# Antibody variants against a dioxygenase ferredoxin

The target is the benzene 1,2-dioxygenase system ferredoxin subunit from the Terrabacteria group.

Target sequence: MIEHPVKVAELSELEPGAAVVIPPEVSGHSGPIALFNTDGGFRAVEDLCTHLGASLAKSRVEGNEVDCWLHHGRFCLDTGKATKYPAREQLATFPVEVRGTAVWLLP

Starting antibody Fv, with each chain numbered sequentially: VH: QVQLVQSGAEVKKPGASVKVSCKAFGYTFTTASIHWVRQAPGQGLEWVGWILALDGTTNYAQKFQGRVTMTRDTSISTAYMELSRLRSDDTAVYYCARNLFGKRGFDIWGQGTMVTVSS VL: DIQMTQSPSSVSASVGDRVTIACRASESVYKSLNWYQQRPGKAPQLLIYAASNLASGVPSRFSGSGSGTDFTLTINSLQPEDFATYYCQQIFDSPITFGGGTKLEIK

This is the structural model for those sequences.
């Protein structure tokens, strides 16, 4: 459970279009979180695809959606909602802010 | 009864191709993906790739890219794996396995197809 | 590629024994790890998914634990049908990889 804002990345570490896995030890969440640097800003969702448990941070981003590398289902990065079969279940999303030179995950 | 039934054993020479079939029974074929996994004699398991039964989307392990083709025919609930330019180290039992959407893991496996490549 | 290392490669045990099999990933796969049982001459069968969840129809004497890089399959009170080879599998990142297997033999 994320109880307080926590620094999860430096801006210099994450180029536009790139993603990183935030470990539970850093975030306080029960599982890994995928942090994406999208054209629309930073987005954070649960990293493990709800279907097979494949890492979404390792997956291709197209617009505001991530395409799971294993089953090619898709999720909306703003809402976590499944947008393409075989994805069906919704991912949790996490608020993020840029503070100075760093990206922060919010409760 | 849910099962996957594979085509029979094949003996091939180096440079040839083999096509293995995997017919599904007892479930709606388009609700799952079919993964292909091989096992060389006395060895462990190696993932080859998968095909989404609904639309034919495929994902191959990089090791097999360019040599493997996976297809399916939804009218007969059958998946296929073709491996070309065979070499002796392709000798293995080839399994198909189902992953039902919404579940993790490969819950139903075919009986396996022995492919022997020898000169 | 994520390497999966199983230990021991074989173990001899008696009916009624408790057996523990280890699986180590070369980098974190979080909980994206499955276990399979393969009896001689048969296809593998799913035992455990997502590190610790029993697959349908699997006896409760089987249990899985771990996360990250270190995982354990435990069989409490071995039965005659449990003498088989056991494989771990990660599905976190492409390609899907398996451990080398642990052969469980009757003493």
């Amino acid at each position: 459970m994320i109880e307080h804002p926590v620094k999860v990345a430096e801006l210099s570490e994450l180029e536009p279009g790139a993603a990183v896995v935030i470990p539970p030890e850093v975030s306080g969440h029960s599982g890994p979180i995928a942090l994406f640097n999208t054209d629309g800003g930073f987005r954070a969702v649960e990293d493990l695809c709800t279907h097979l448990g494949a890492s979404l941070a390792k997956s291709r981003v197209e617009g505001n959606e991530v395409d799971c590398w294993l089953h090619h289902g898709r999720f909306c990065l703003d809402t976590g909602k499944a947008t393409k079969y075989p994805a069906r279940e919704q991912l949790a999303t996490f608020p993020v802010e840029v503070r100075g030179t760093a990206v922060w995950l919010l409760p | 009864q849910v099962q996957l039934v594979q085509s029979g054993a094949e003996v091939k020479k180096p440079g040839a191709s083999v096509k293995v079939s995997c017919k599904a029974f007892g479930y709606t074929f388009t609700t799952a993906s079919i993964h292909w996994v091989r096992q060389a004699p006395g060895q462990g398991l190696e993932w080859v790739g998968w095909i989404l039964a609904l639309d034919g989307t495929t994902n191959y392990a990089q090791k097999f890219q360019g040599r493997v083709t996976m297809t399916r025919d939804t009218s007969i609930s059958t998946a296929y794996m073709e491996l070309s330019r065979l070499r002796s180290d392709d000798t293995a039992v080839y399994y198909c396995a189902r992953n039902l959407f919404g579940k993790r893991g490969f819950d139903i496996w075919g009986q396996g197809t022995m492919v022997t490549v020898s000169s | 590629d994520i390497q999966m290392t199983q230990s021991p490669s074989s173990v001899s045990a008696s009916v009624g024994d408790r057996v523990t099999i280890a699986c180590r990933a070369s980098e974190s796969v979080y909980k994206s790890l499955n276990w399979y049982q393969q009896r001689p001459g048969k296809a593998p069968q799913l035992l455990i998914y997502a590190a610790s969840n029993l697959a349908s129809g699997v006896p409760s004497r089987f249990s899985g634990s771990g996360s990250g890089t270190d995982f354990t399959l435990t069989i409490n009170s071995l039965q005659p049908e449990d003498f088989a080879t056991y494989y771990c599998q990660q599905i976190f990142d492409s390609p899907i990889t398996f451990g080398g297997g642990t052969k469980l033999e009757i003493k």

All structures and effects on binding here are computed, so they are presumably sensible estimates, but none has been measured.

## 1. Heavy-chain G102D

G102D, in CDR-H3, is predicted to stabilize the complex greatly. Heavy-chain Gly102 only grazes target His51, and aspartate does the same, so this contact does not explain the gain. Target Arg88 lies nearby and may attract the new negative charge, and replacing glycine may also steady the loop. This variant becomes the running best.

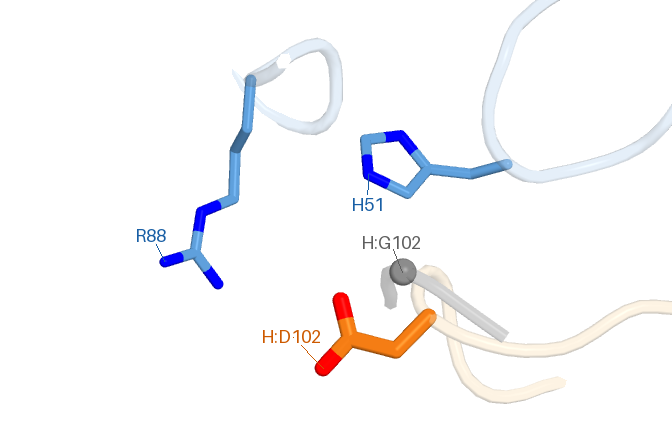
Heavy-chain G102D, with the old residue in gray, the new side chain in orange, and target His51 and Arg88 in blue. Throughout, dashed lines are the polar contacts of just the one model drawn; a bond that most other predictions lack is treated as absent in the text.

## 2. Light-chain S32E

The CDR-L1 edit S32E scores below the running best. Light-chain Ser32 hydrogen-bonds to the backbone of target Gly53, whereas glutamate loses that bond and rests against target Leu48 and Gly53. Heavy-chain Phe101 also trades target Tyr85 for Leu52. A long, charged side chain probably fits poorly against this uncharged patch, and serine stays.

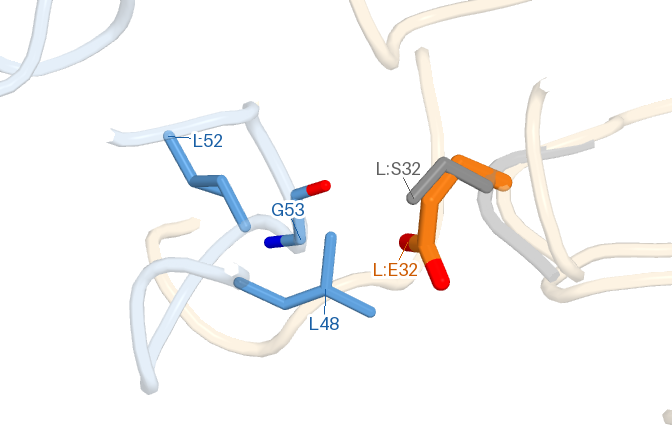
Light-chain S32E beside target Leu48, Leu52 and Gly53.

## 3. Light-chain S32T

With S32T, the antibody is expected to be a weaker binder than the running best. Threonine keeps the hydrogen bond to the backbone of target Gly53 and adds packing on that residue, so the bond alone is not enough. Both threonine and glutamate are larger than serine, which suggests that room is limited here. The edit is dropped.

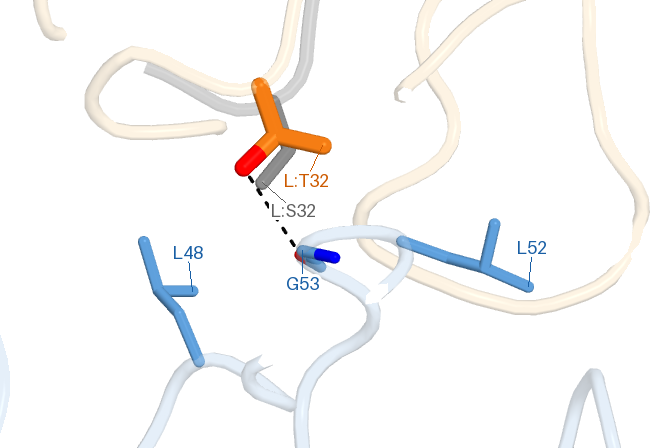
Light-chain S32T with target Leu48, Leu52 and Gly53.

## 4. Heavy-chain N99F

N99F, in CDR-H3, scores about level with the running best. Heavy-chain Asn99 lies against target Leu52, while phenylalanine meets Leu70 instead. Heavy-chain Trp50 gains a hydrogen bond to the backbone of target Trp69 but loses contact with His71 and His72. The ring seems to redistribute contacts without a net benefit, so asparagine remains.

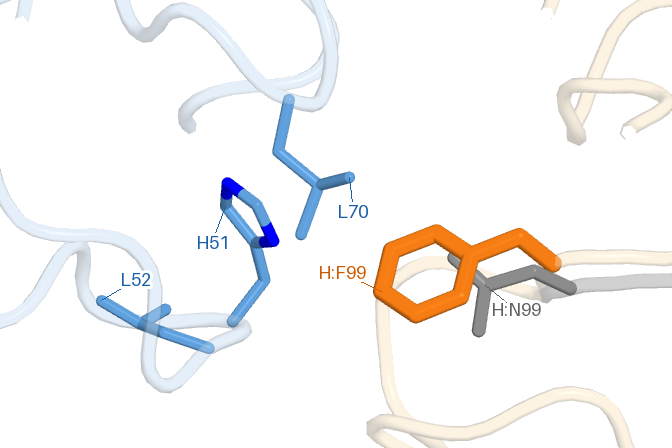
Heavy-chain N99F near target His51, Leu52 and Leu70.

## 5. Heavy-chain N59Q

In CDR-H2, N59Q is predicted to destabilize the complex. Heavy-chain Asn59 forms a hydrogen bond with the backbone of target Trp69, and glutamine merely leans on that residue. The amide group is the same, but an extra methylene probably carries it past the position where it can bond. The running best keeps asparagine.

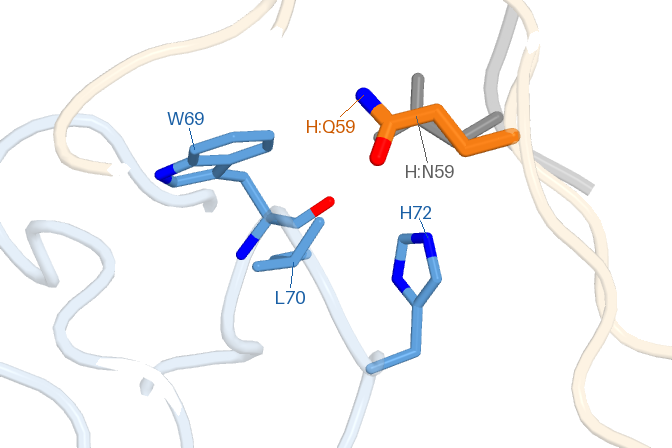
Heavy-chain N59Q alongside target Trp69, Leu70 and His72.

## 6. Light-chain D93Y

D93Y, in CDR-L3, brings a predicted loss. Light-chain Asp93 both touches and forms a salt bridge with target Lys58, which sits in a helix. Tyrosine still touches the lysine but has no charge to pair with it. The missing salt bridge is the likely cost, and aspartate is retained.

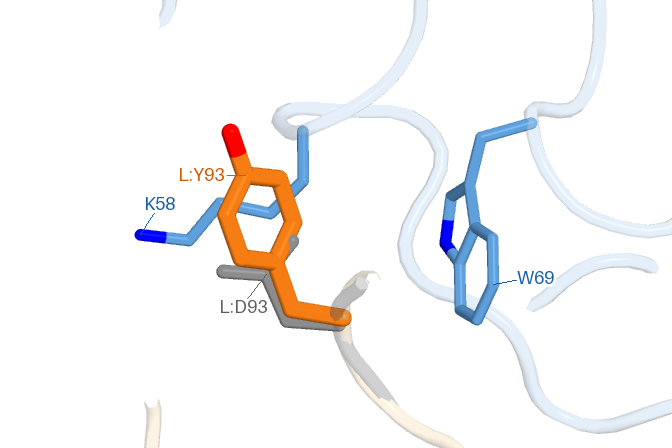
Light-chain D93Y with target Lys58 and Trp69.

## 7. Heavy-chain T58N

The CDR-H2 edit T58N is predicted to be tolerated, with no clear change from the running best. Threonine and asparagine each only brush target His72. Elsewhere, heavy-chain Leu52 picks up target Tyr85 and heavy-chain Trp50 lets go of target His72. This polar swap at the rim appears to matter little and is not carried forward.

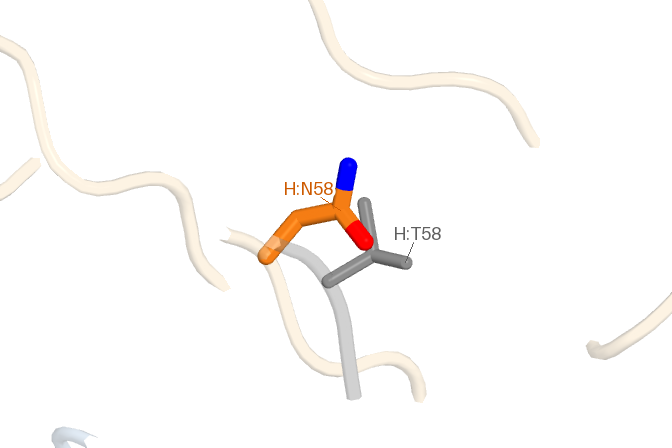
Heavy-chain T58N, with no target residue close enough to be drawn.

## 8. Heavy-chain D102L

D102L is predicted to be severely damaging. Heavy-chain Asp102 makes only glancing contact with target His51 in the running best, and the leucine variant cannot be placed reliably on the target, so its contacts cannot be compared. Aspartate outscores both glycine and leucine, which is consistent with a preference for negative charge near target Arg88. Aspartate stays.

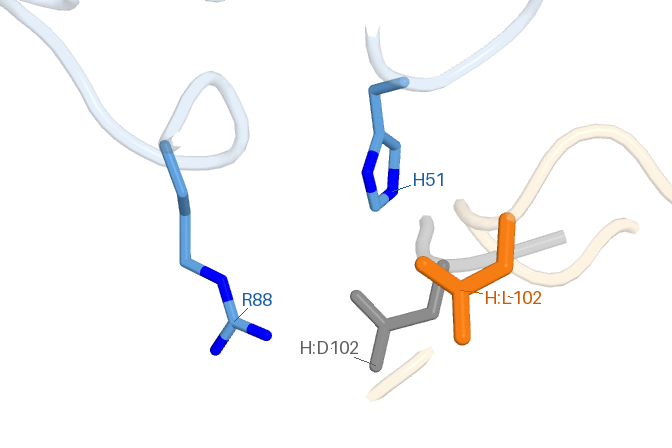
Heavy-chain D102L with target His51 and Arg88.

## 9. Heavy-chain F101L

F101L, in CDR-H3, gives neither a predicted gain nor a loss. Heavy-chain Phe101 sits against target His71, Tyr85 and Pro86. Leucine holds the latter two, gives up His71 and adds a hydrogen bond from its backbone to target His51. A smaller hydrophobic side chain seems adequate for this patch, but the running best is unchanged.

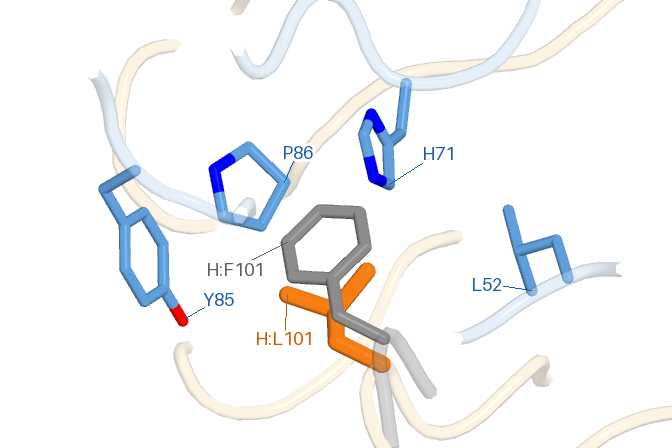
Heavy-chain F101L among target Leu52, His71, Tyr85 and Pro86.

## 10. Light-chain F92Y

The CDR-L3 edit F92Y is predicted to be advantageous. Light-chain Phe92 lies against target Leu48 and Ser55, while its backbone hydrogen-bonds to target Trp69 and to the backbone of Ser55. Tyrosine preserves all of this, adds packing on target Asp47, and makes new hydrogen bonds to Asp47 and Ser55.

The likely benefit is that the hydroxyl finds polar partners while the ring goes on doing its former job. This variant, carrying heavy-chain G102D and light-chain F92Y, becomes the running best.

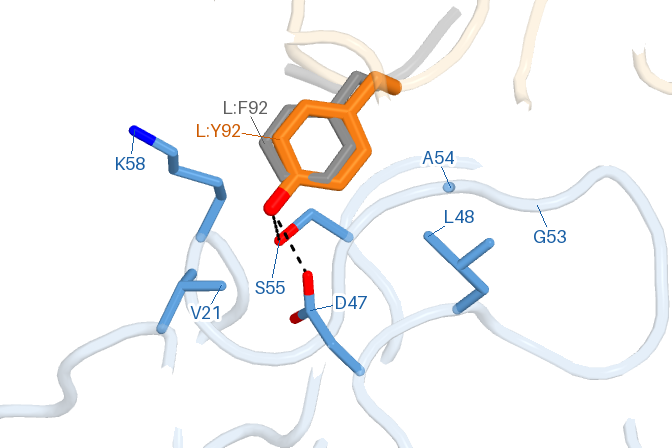
Light-chain F92Y with target residues including Asp47, Leu48 and Ser55.

## 11. Heavy-chain F101L

Made alongside light-chain Tyr92, F101L scores about the same as the running best. Here phenylalanine contacts target His51, Tyr85 and Pro86, and leucine exchanges His51 for His71. Several neighboring contacts shift as well. In both backgrounds leucine keeps hold of target Tyr85 and Pro86, which may be why it is tolerated. Phenylalanine remains.

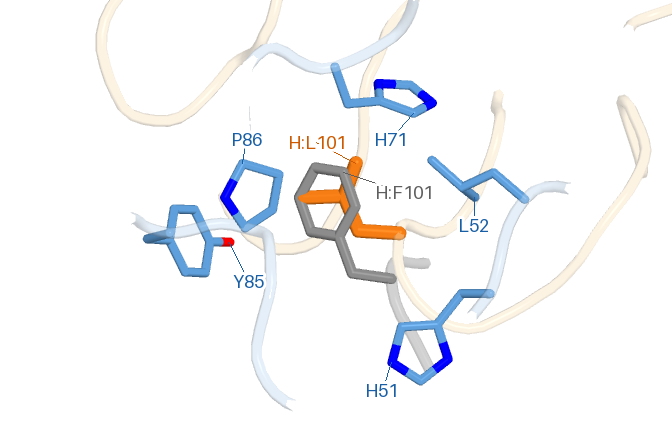
Heavy-chain F101L near target His51, Leu52, His71, Tyr85 and Pro86.

## 12. Heavy-chain L52I

L52I, in CDR-H2, leaves the predicted stability of the complex essentially unchanged. Heavy-chain Leu52 rests on target Tyr85 and Pro86, whereas isoleucine meets His71. The backbone of heavy-chain Thr30 also loses its hydrogen bond to target Tyr85. The differently branched side chain may find enough alternative packing to compensate, but the edit is not adopted.

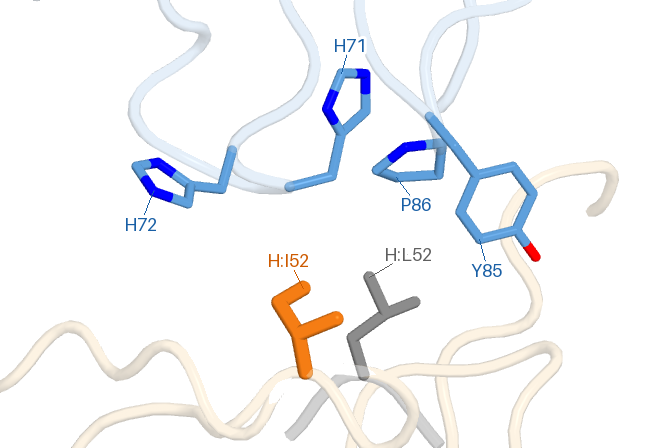
Heavy-chain L52I beside target His71, His72, Tyr85 and Pro86.

## 13. Heavy-chain R104Q

With R104Q in CDR-H3, the antibody is expected to be a stronger binder. Heavy-chain Arg104 hardly reaches target Leu52 in the running best. Glutamine settles against target Leu52 and Gly53, and its backbone hydrogen-bonds to that of His51.

The shorter, neutral side chain may let the two loops draw closer. That apparently outweighs the hydrogen bonds lost between heavy-chain Thr30 and target Tyr85, and between heavy-chain Trp50 and target Leu70. The edit joins the running best.

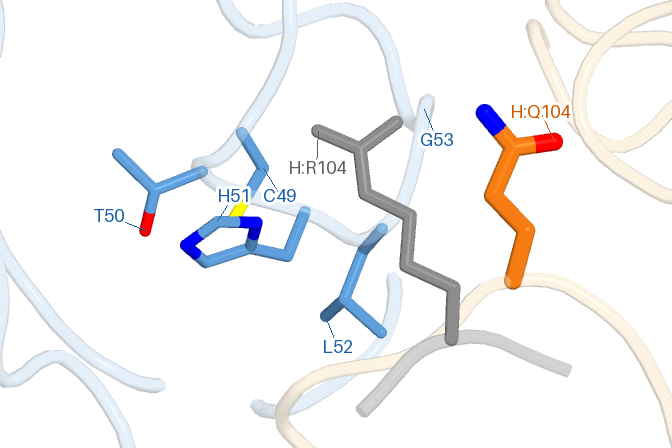
Heavy-chain R104Q along the target stretch from Cys49 to Gly53.

## 14. Heavy-chain T57D

The CDR-H2 edit T57D is predicted to be neutral. Heavy-chain Thr57 lies against target His72, a strand residue, and aspartate replaces that packing with a hydrogen bond. The cost of stripping water from a carboxylate may cancel what the bond provides. Threonine is kept.

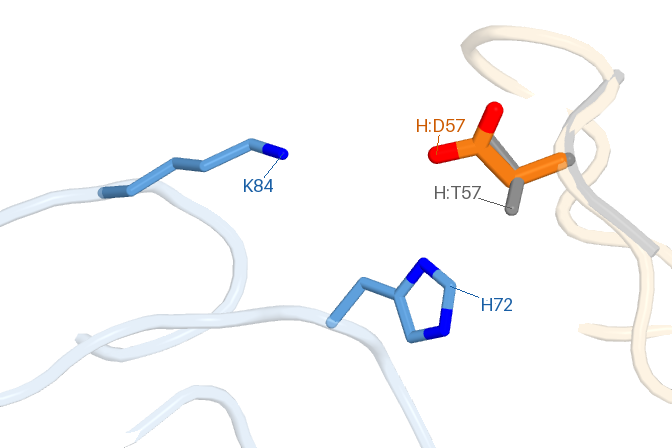
Heavy-chain T57D with target His72 and Lys84.

## 15. Heavy-chain K103L

K103L, in CDR-H3, scores on a par with the running best. Lysine and leucine both just skim target His51 and Leu52. On either side, heavy-chain Asp102 gains contact with target His51 and heavy-chain Gln104 loses it with target Gly53. The positive charge appears dispensable, though leucine offers no advantage and is not kept.

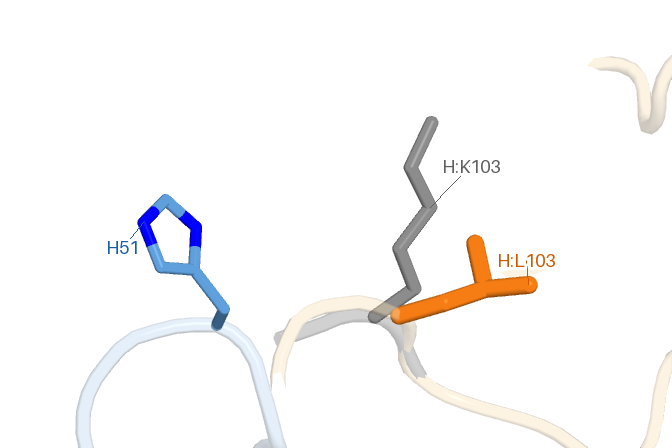
Heavy-chain K103L near target His51.

## 16. Heavy-chain K103Q

The K103Q variant is expected to bind about as well as the running best. Glutamine, like lysine, stays at the fringe of target His51 and Leu52. Charged, hydrophobic and neutral polar residues all fare alike here, suggesting that this side chain contributes little to the interface. Lysine stays.

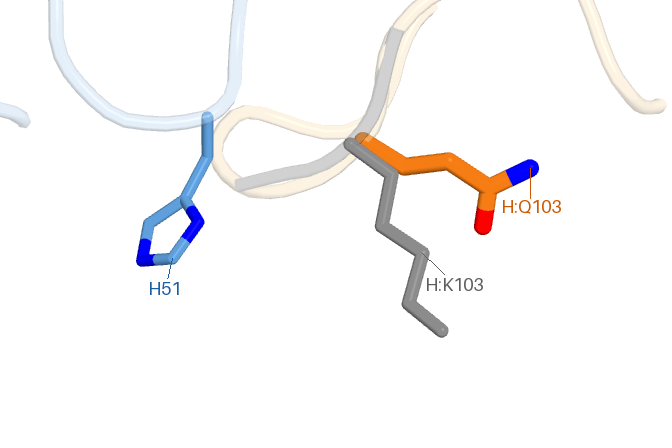
Heavy-chain K103Q beside target His51.

## 17. Heavy-chain N99M

N99M is predicted to be tolerated, without a net gain. Heavy-chain Asn99 now has only marginal contact with target Leu52 and Leu70. Methionine packs against Leu70, and heavy-chain Trp50 regains its hydrogen bond to that residue's backbone. However, heavy-chain Gln104 loses its backbone bond to target His51, and light-chain Tyr92 loses its side-chain bond to target Ser55. These changes plausibly offset each other, and the edit is set aside.

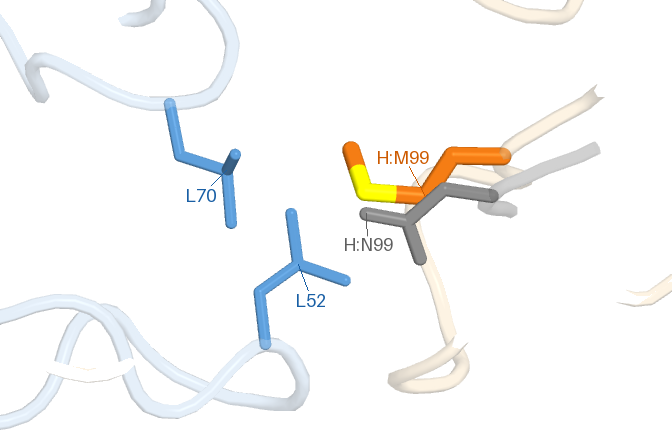
Heavy-chain N99M with target Leu52 and Leu70.

## The overall best design

The best design is variant 13, which combines heavy-chain G102D and R104Q with light-chain F92Y. It scores far above the starting antibody, and its interface is predicted with confidence.

Final sequence: VH: QVQLVQSGAEVKKPGASVKVSCKAFGYTFTTASIHWVRQAPGQGLEWVGWILALDGTTNYAQKFQGRVTMTRDTSISTAYMELSRLRSDDTAVYYCARNLFDKQGFDIWGQGTMVTVSS VL: DIQMTQSPSSVSASVGDRVTIACRASESVYKSLNWYQQRPGKAPQLLIYAASNLASGVPSRFSGSGSGTDFTLTINSLQPEDFATYYCQQIYDSPITFGGGTKLEIK

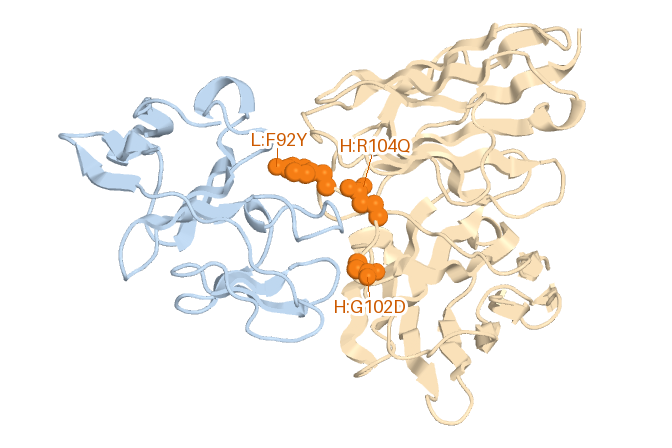
The whole final complex, with the target in pale blue, the antibody in pale orange, and the side chains changed from the start as orange spheres.

## What this target wants from a binder

The predictions favor a CDR-H3 that fits closely against the target loop from His51 to Gly53. The largest effects come at heavy-chain position 102, where aspartate is much preferred to glycine or leucine and forms a salt bridge with target Arg88 in the final model. Glutamine is favored over arginine at heavy-chain position 104. At heavy-chain position 101, either phenylalanine or leucine can cover target Tyr85 and Pro86.

Elsewhere they favor well-placed polar groups. Light-chain Tyr92 combines ring packing with hydrogen bonds to target Asp47 and Ser55. The short side chains of light-chain Ser32 and heavy-chain Asn59 reach the target backbone at Gly53 and Trp69, respectively. Light-chain Asp93 is preferred to tyrosine beside target Lys58, although the final model shows that contact without the salt bridge.

Light-chain Tyr30 covers target Val21, Pro23, Pro24 and Pro32, and heavy-chain Trp50 rests on target Leu70, but alternatives to these aromatic residues are untested. The edits tried at heavy-chain positions 52, 57, 58, 99 and 103 make little predicted difference, even when they add a contact.

The predictions argue against replacing heavy-chain Asp102 or light-chain Asp93 with a bulky uncharged residue, and against enlarging light-chain Ser32 or heavy-chain Asn59, even by a single carbon.